User: The target is a DUF5655 domain-containing protein from Alphaproteobacteria: MKFAQSLGSDVEIAPKKTSVSLRRKKQFALITPAIKTRIDLGVALKGEEPTARLETYNAMCSHRIRLEAVSDFDDDAKGWVKDAYSRSG
The starting minibinder is: GLREELKRAARDFAEFIVYVIFGEGSPEEQQAEFEAHKRRIAALVKQLGLTEEEYNAIAAESQ
Where do they meet?

Model: The binder's first helix lies across a hydrophobic patch including target I13, V20, I31, P33 and I39. Its second helix meets target T37 and E68 to V70, and its third reaches T18 and I35. The structures and binding outcomes here all come from prediction, not measurement.

User: Is the variant with A14N and K38Q predicted to be the better binder?

Model: No, it is predicted far worse, with no reliable docked position. Binder A14 originally nestles among target S19, V20, I31 and P33, while K38 hydrogen-bonds to the target's E68 backbone. A larger, polar asparagine plausibly fits that tight spot badly, though the pair is not separated.

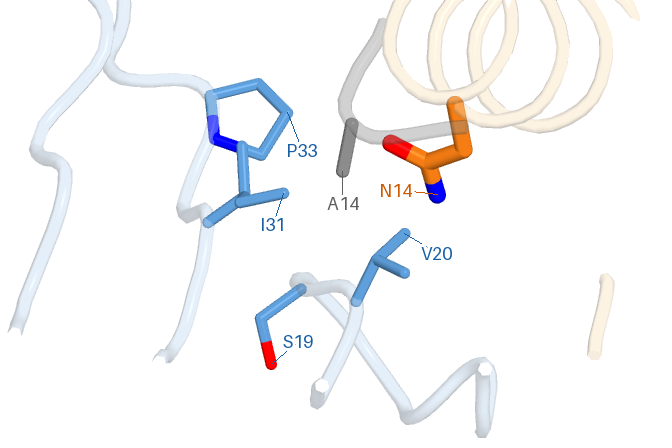
A14N beside target S19, V20, I31 and P33, with the old side chain gray, the new one orange and target residues blue. Throughout, dashed lines are the polar contacts of just the one model drawn; the text follows the consensus of the predictions, so the two can differ.

User: Any binding penalty from Q31H, F34Y and E52I?

Model: Yes, a predicted penalty. H31 loses glutamine's hydrogen bond to the target's V70 backbone. Y34 bonds to the backbone of target L67 and E68 but leaves I39, while I52 keeps touching target I35. The new bonds apparently do not offset the losses.

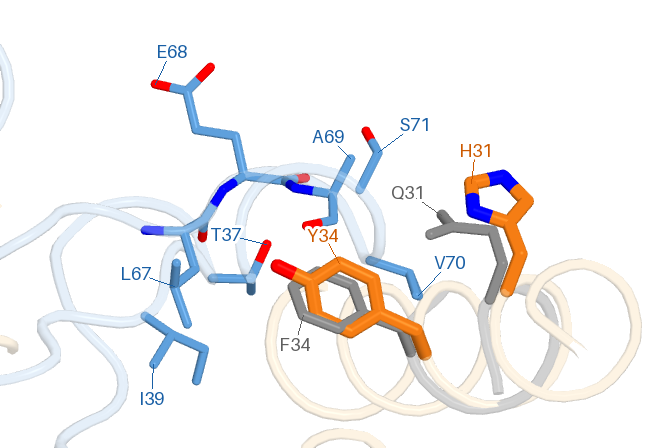
F34Y and Q31H near target I39 and L67 to V70.

User: Is V45Q an improvement or a regression?

Model: Neither; it is predicted on par. Both side chains rest against target I35, so this contact seems to tolerate a polar residue.

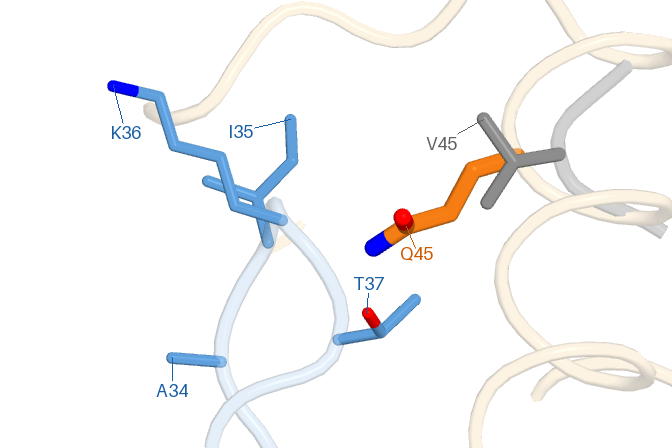
V45Q beside target I35.

User: Estimate whether K7S improves, impairs or maintains binding.

Model: It likely maintains it. Binder K7 touches target T18 and sits near the like-charged K17. Serine removes that repulsion and touches K17 instead, without a clear predicted benefit.

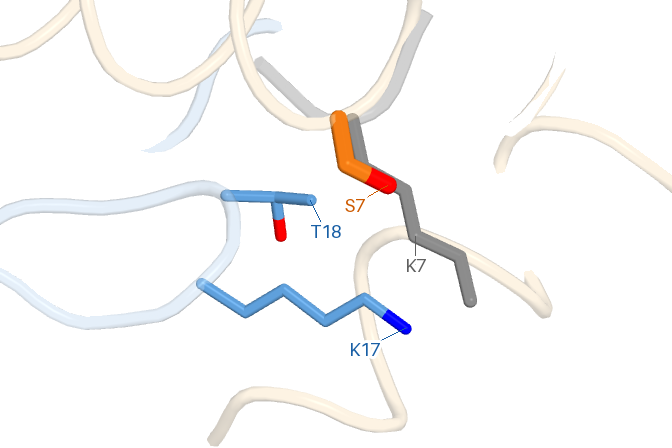
K7S beside target K17 and T18.

User: Is the I17L, F22H and Y55H variant predicted to bind better?

Model: No, predicted worse. L17 keeps target I31 and I39 and adds L67. However, H22 abandons phenylalanine's contacts with target L7, V11 and L22, and H55 loses tyrosine's hold on P33 to I35. Giving up both aromatic anchors is the probable cost.

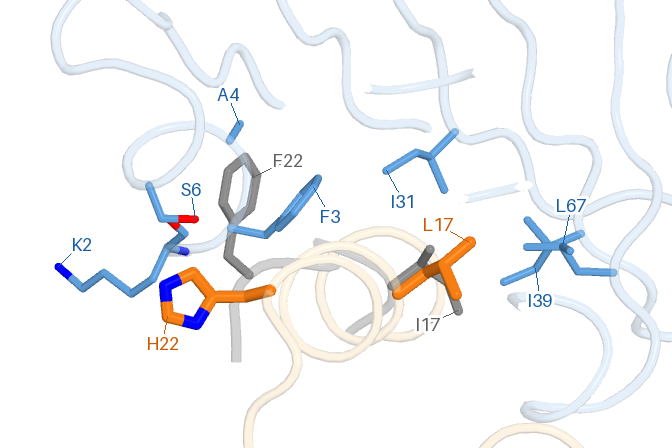
F22H and I17L with target K2, I31, I39 and L67.

User: Do E15V, F34R and K38Y carry a penalty?

Model: Yes, in the prediction. V15 settles against target V20, but R34 only grazes the surface that phenylalanine covered. Y38 lies against target K36 and T37 without lysine's bond to the E68 backbone. Either loss could outweigh valine's contact.

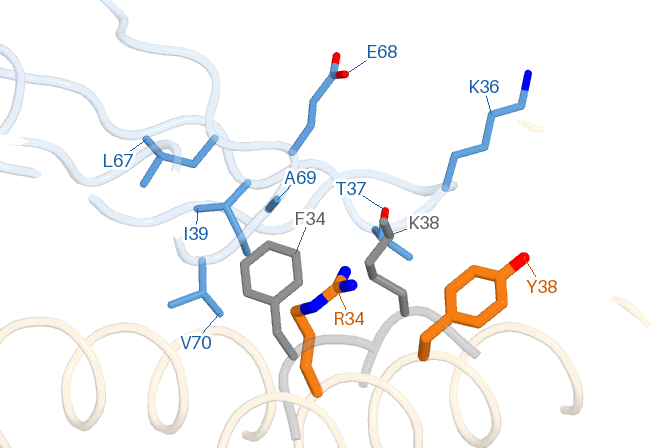
F34R and K38Y near target K36, T37 and E68 to V70.

User: Is A10M an improvement or a regression?

Model: A predicted improvement, making it the current lead. Methionine touches target T18 and P33, as alanine does, but its longer, flexible side chain probably fills the space more fully.

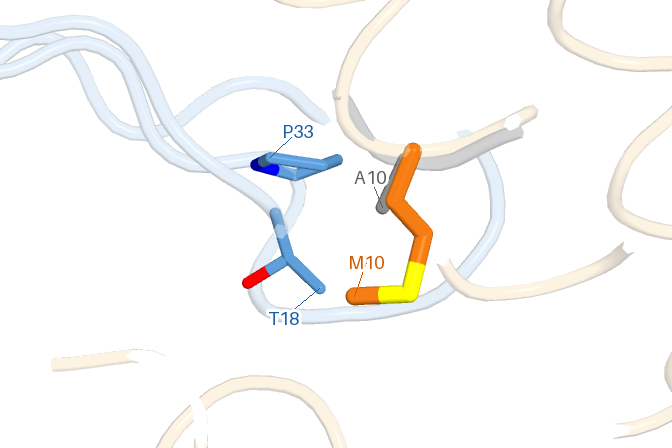
A10M beside target T18 and P33.

User: What is your estimate for E24A?

Model: It likely maintains binding, so the lead stays. In the current lead, this binder loop glutamate touches target M1. Alanine makes no lasting contact, suggesting that this edge contributes little.

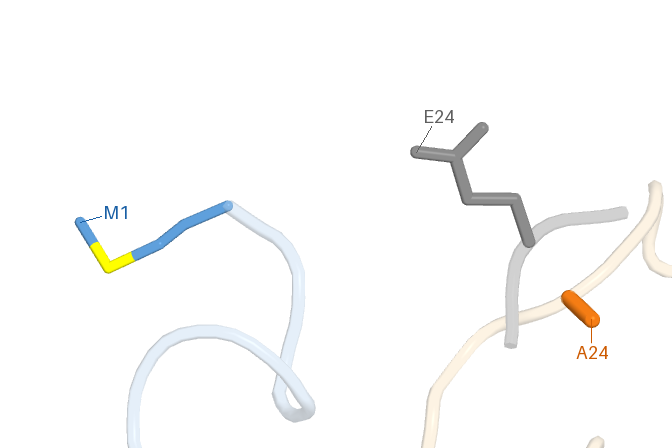
E24A near target M1.

User: Is K7E predicted to give the better binder?

Model: Yes, predicted better, and it is carried forward. Glutamate keeps lysine's contact with target T18 and adds K17, whose backbone now bonds to binder R11 and S62. Since serine made little difference, a negative charge near K17 may be what helps, although no salt bridge appears in this model.

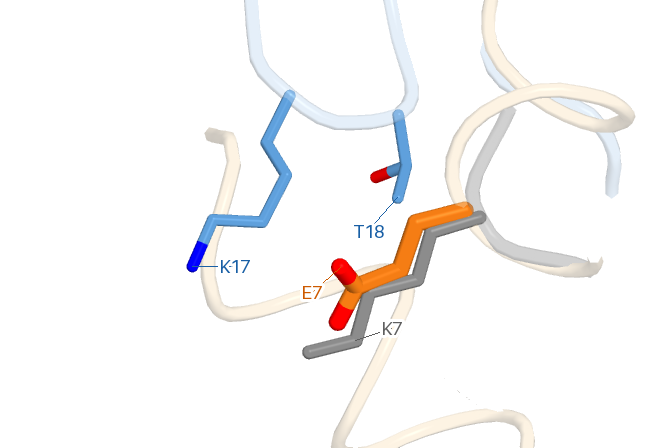
K7E beside target K17 and T18.

User: Any penalty from F13I, V18F and Q31Y?

Model: Yes, one is predicted. The smaller I13 still touches target P33 and I39, bulky F18 trades target V20 for L22, and Y31 loses the bond to the target's V70 backbone. Poorer fit on the hydrophobic patch or that missing bond could be responsible.

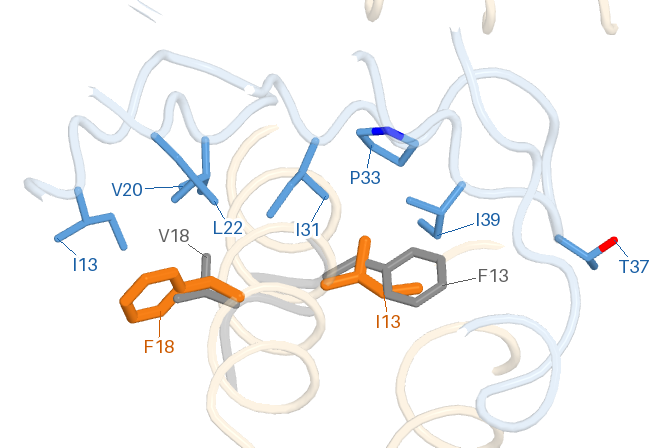
V18F and F13I with target I13, V20, L22, P33 and I39.

User: Do K38R and E52D make an improvement or a regression?

Model: A predicted improvement, and both join the lead. Where lysine only rests on target T37, arginine hydrogen-bonds to its side chain and to the backbone of K36, T37 and E68. D52 keeps target I35 and adds a salt bridge to K36, while binder E7 now pairs with target K17. Either substitution could supply the gain.

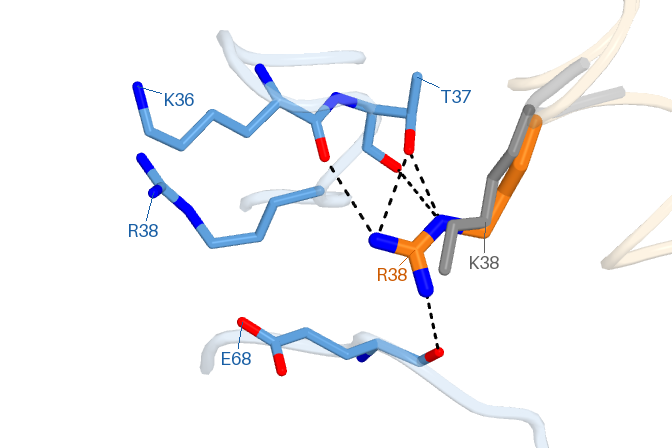
K38R beside target K36, T37 and E68.

User: Estimate the effect of M10R, D52E and Q63N.

Model: They likely impair binding severely. R10 adds hydrogen bonds to target T18 and P33, but places a charge where methionine offered nonpolar packing. E52 loses the salt bridge to target K36, and N63, like glutamine, makes little contact. Burying arginine's charge may cost more than its bonds repay.

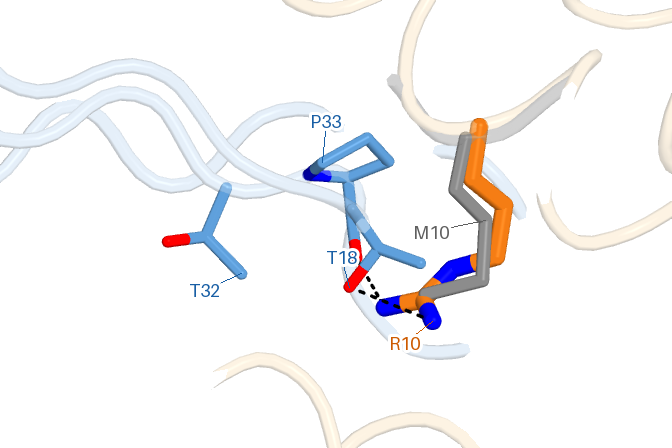
M10R near target T18, T32 and P33.

User: Is the variant with E15M, Y19K and S62G predicted to be better?

Model: Yes, predicted better, and it becomes the current lead. M15 lies against target I13 and V20, whereas glutamate only skimmed the surface. G62 replaces serine's contacts with backbone-to-backbone hydrogen bonds to target K17 and T18, perhaps because glycine can approach closely. Binder position 19 stays off the interface, and E7 loses its salt bridge. The individual contributions are unresolved.

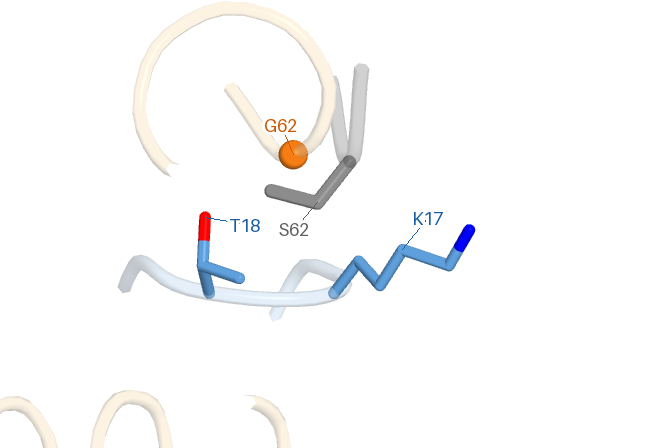
S62G beside target K17 and T18.

User: Any binding penalty from M10I?

Model: Yes, a predicted penalty. Isoleucine still touches target T18 and P33, but binder G62 loses both backbone bonds and R38 loses one. Branching close to the backbone may shift the binder, so hydrophobicity alone seems insufficient here.

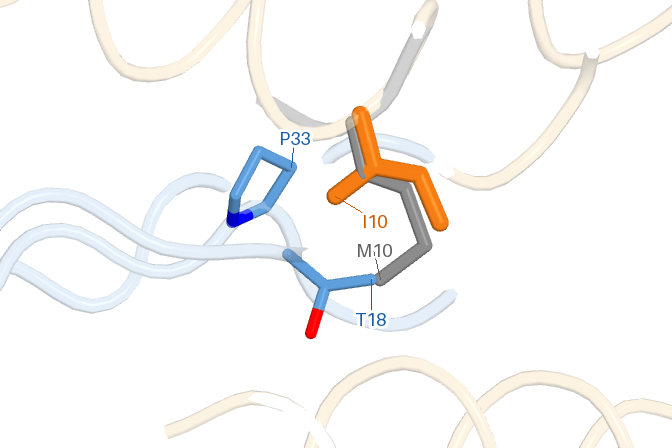
M10I beside target T18 and P33.

User: Is I41V an improvement or a regression?

Model: Neither; the prediction puts it level with the lead. Valine preserves the contact with target T37, so isoleucine's extra carbon appears dispensable.

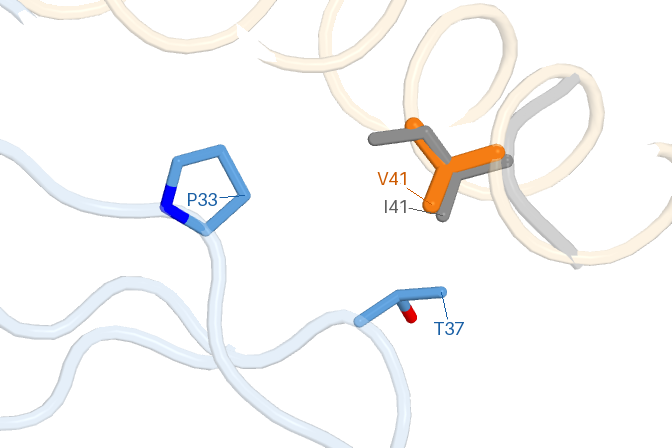
I41V near target P33 and T37.

User: Estimate what Q30Y, F34Y and I58Q do to binding.

Model: They likely impair it. Y30 still touches target V70, and position 58 still only brushes target T18. Y34 keeps phenylalanine's packing and adds bonds to the backbone of target L67 and A69. These contacts do not explain the decline, though both variants containing F34Y fare worse.

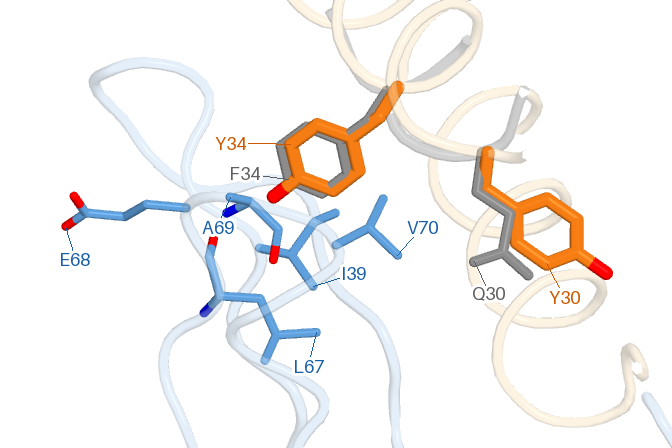
F34Y and Q30Y near target L67 to V70.

User: Is R38Q predicted to give the better binder?

Model: No, predicted comparable. Glutamine keeps the hydrogen bonds to target T37 but drops those to K36 and E68, so arginine's charge and reach seem optional. This also points toward A14N as the trouble in the first variant, albeit in a different background.

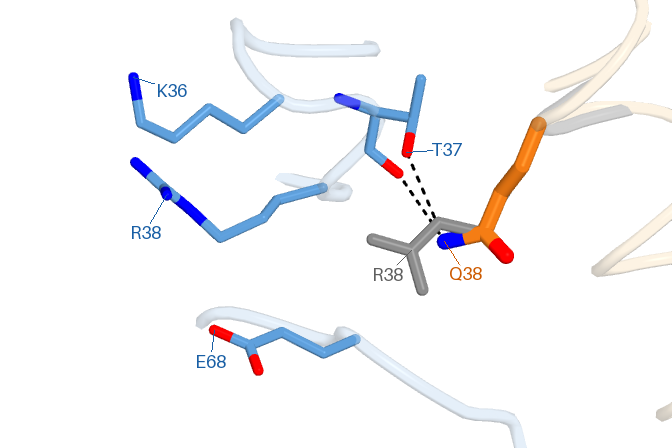
R38Q beside target K36, T37 and E68.

User: Any penalty from M15K?

Model: None predicted, and no bonus either. Lysine leaves target I13 and V20 for P15. Methionine's particular contacts therefore seem unnecessary, and the earlier gain may owe more to removing glutamate or to the accompanying substitutions.

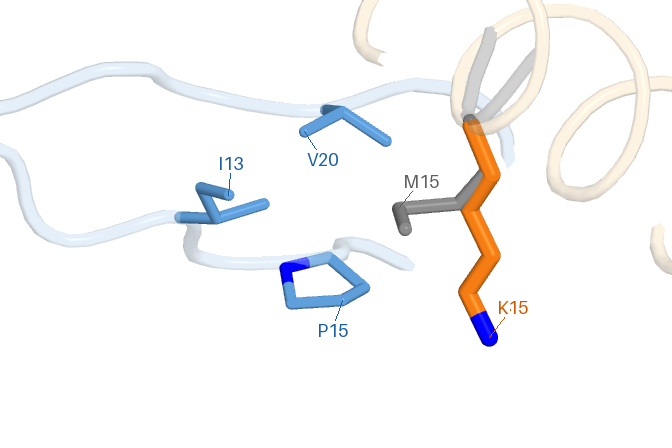
M15K near target I13, P15 and V20.

User: Are Q31N, Y55K and N56R an improvement or a regression?

Model: A large predicted regression. The shorter N31 loses the bond to the target's V70 backbone. K55 keeps only target I35, giving up tyrosine's packing on P33 and A34 and its bond to the P33 backbone. R56 finds no stable partner, where asparagine had only a marginal one. The losses at 31 and 55 are the likeliest causes.

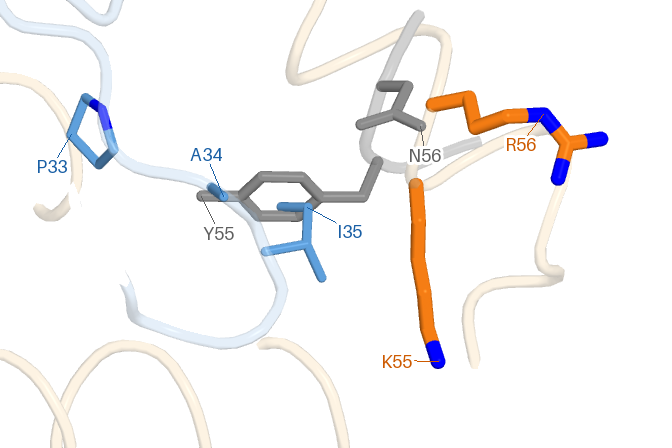
Y55K and N56R near target P33, A34 and I35.

User: Which design is best overall?

Model: The one carrying K7E, A10M, E15M, Y19K, K38R, E52D and S62G, predicted to bind far better than the start, with a confidently modelled interface: GLREELERAMRDFAMFIVKVIFGEGSPEEQQAEFEAHRRRIAALVKQLGLTDEEYNAIAAEGQ

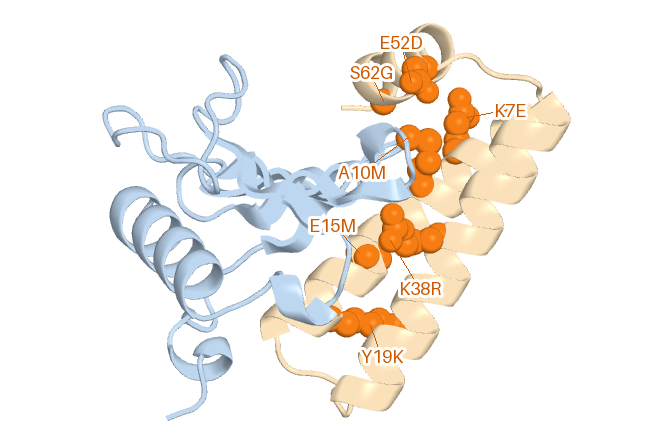
The final complex, with the target pale blue, the binder pale orange and side chains that differ from the start as orange spheres.

User: What does this target want from a binder?

Model: The predictions favor a nonpolar first helix on the target's hydrophobic patch: binder F13, I17, V18 and F22, a small A14, and a flexible methionine at 10 against target T18 and P33. They also favor keeping binder Q31 and F34 against target E68 to V70, and Y55 against P33 to I35, though the evidence for all but position 10 comes from contacts and combined substitutions.

Around that core, they favor glutamate at binder position 7 near target K17 and arginine or glutamine at 38 to bond with target T37. Aspartate at 52 near target K36 and glycine at 62 beside target K17 and T18 have support only in combination. Binder positions 15, 24, 41 and 45 tolerate the single substitutions tried.

The predictions argue against isoleucine at 10 and, less directly, against polar or charged residues at 10 and 14, or replacing the aromatic anchors. Extra hydrogen bonds alone do not ensure better predicted binding.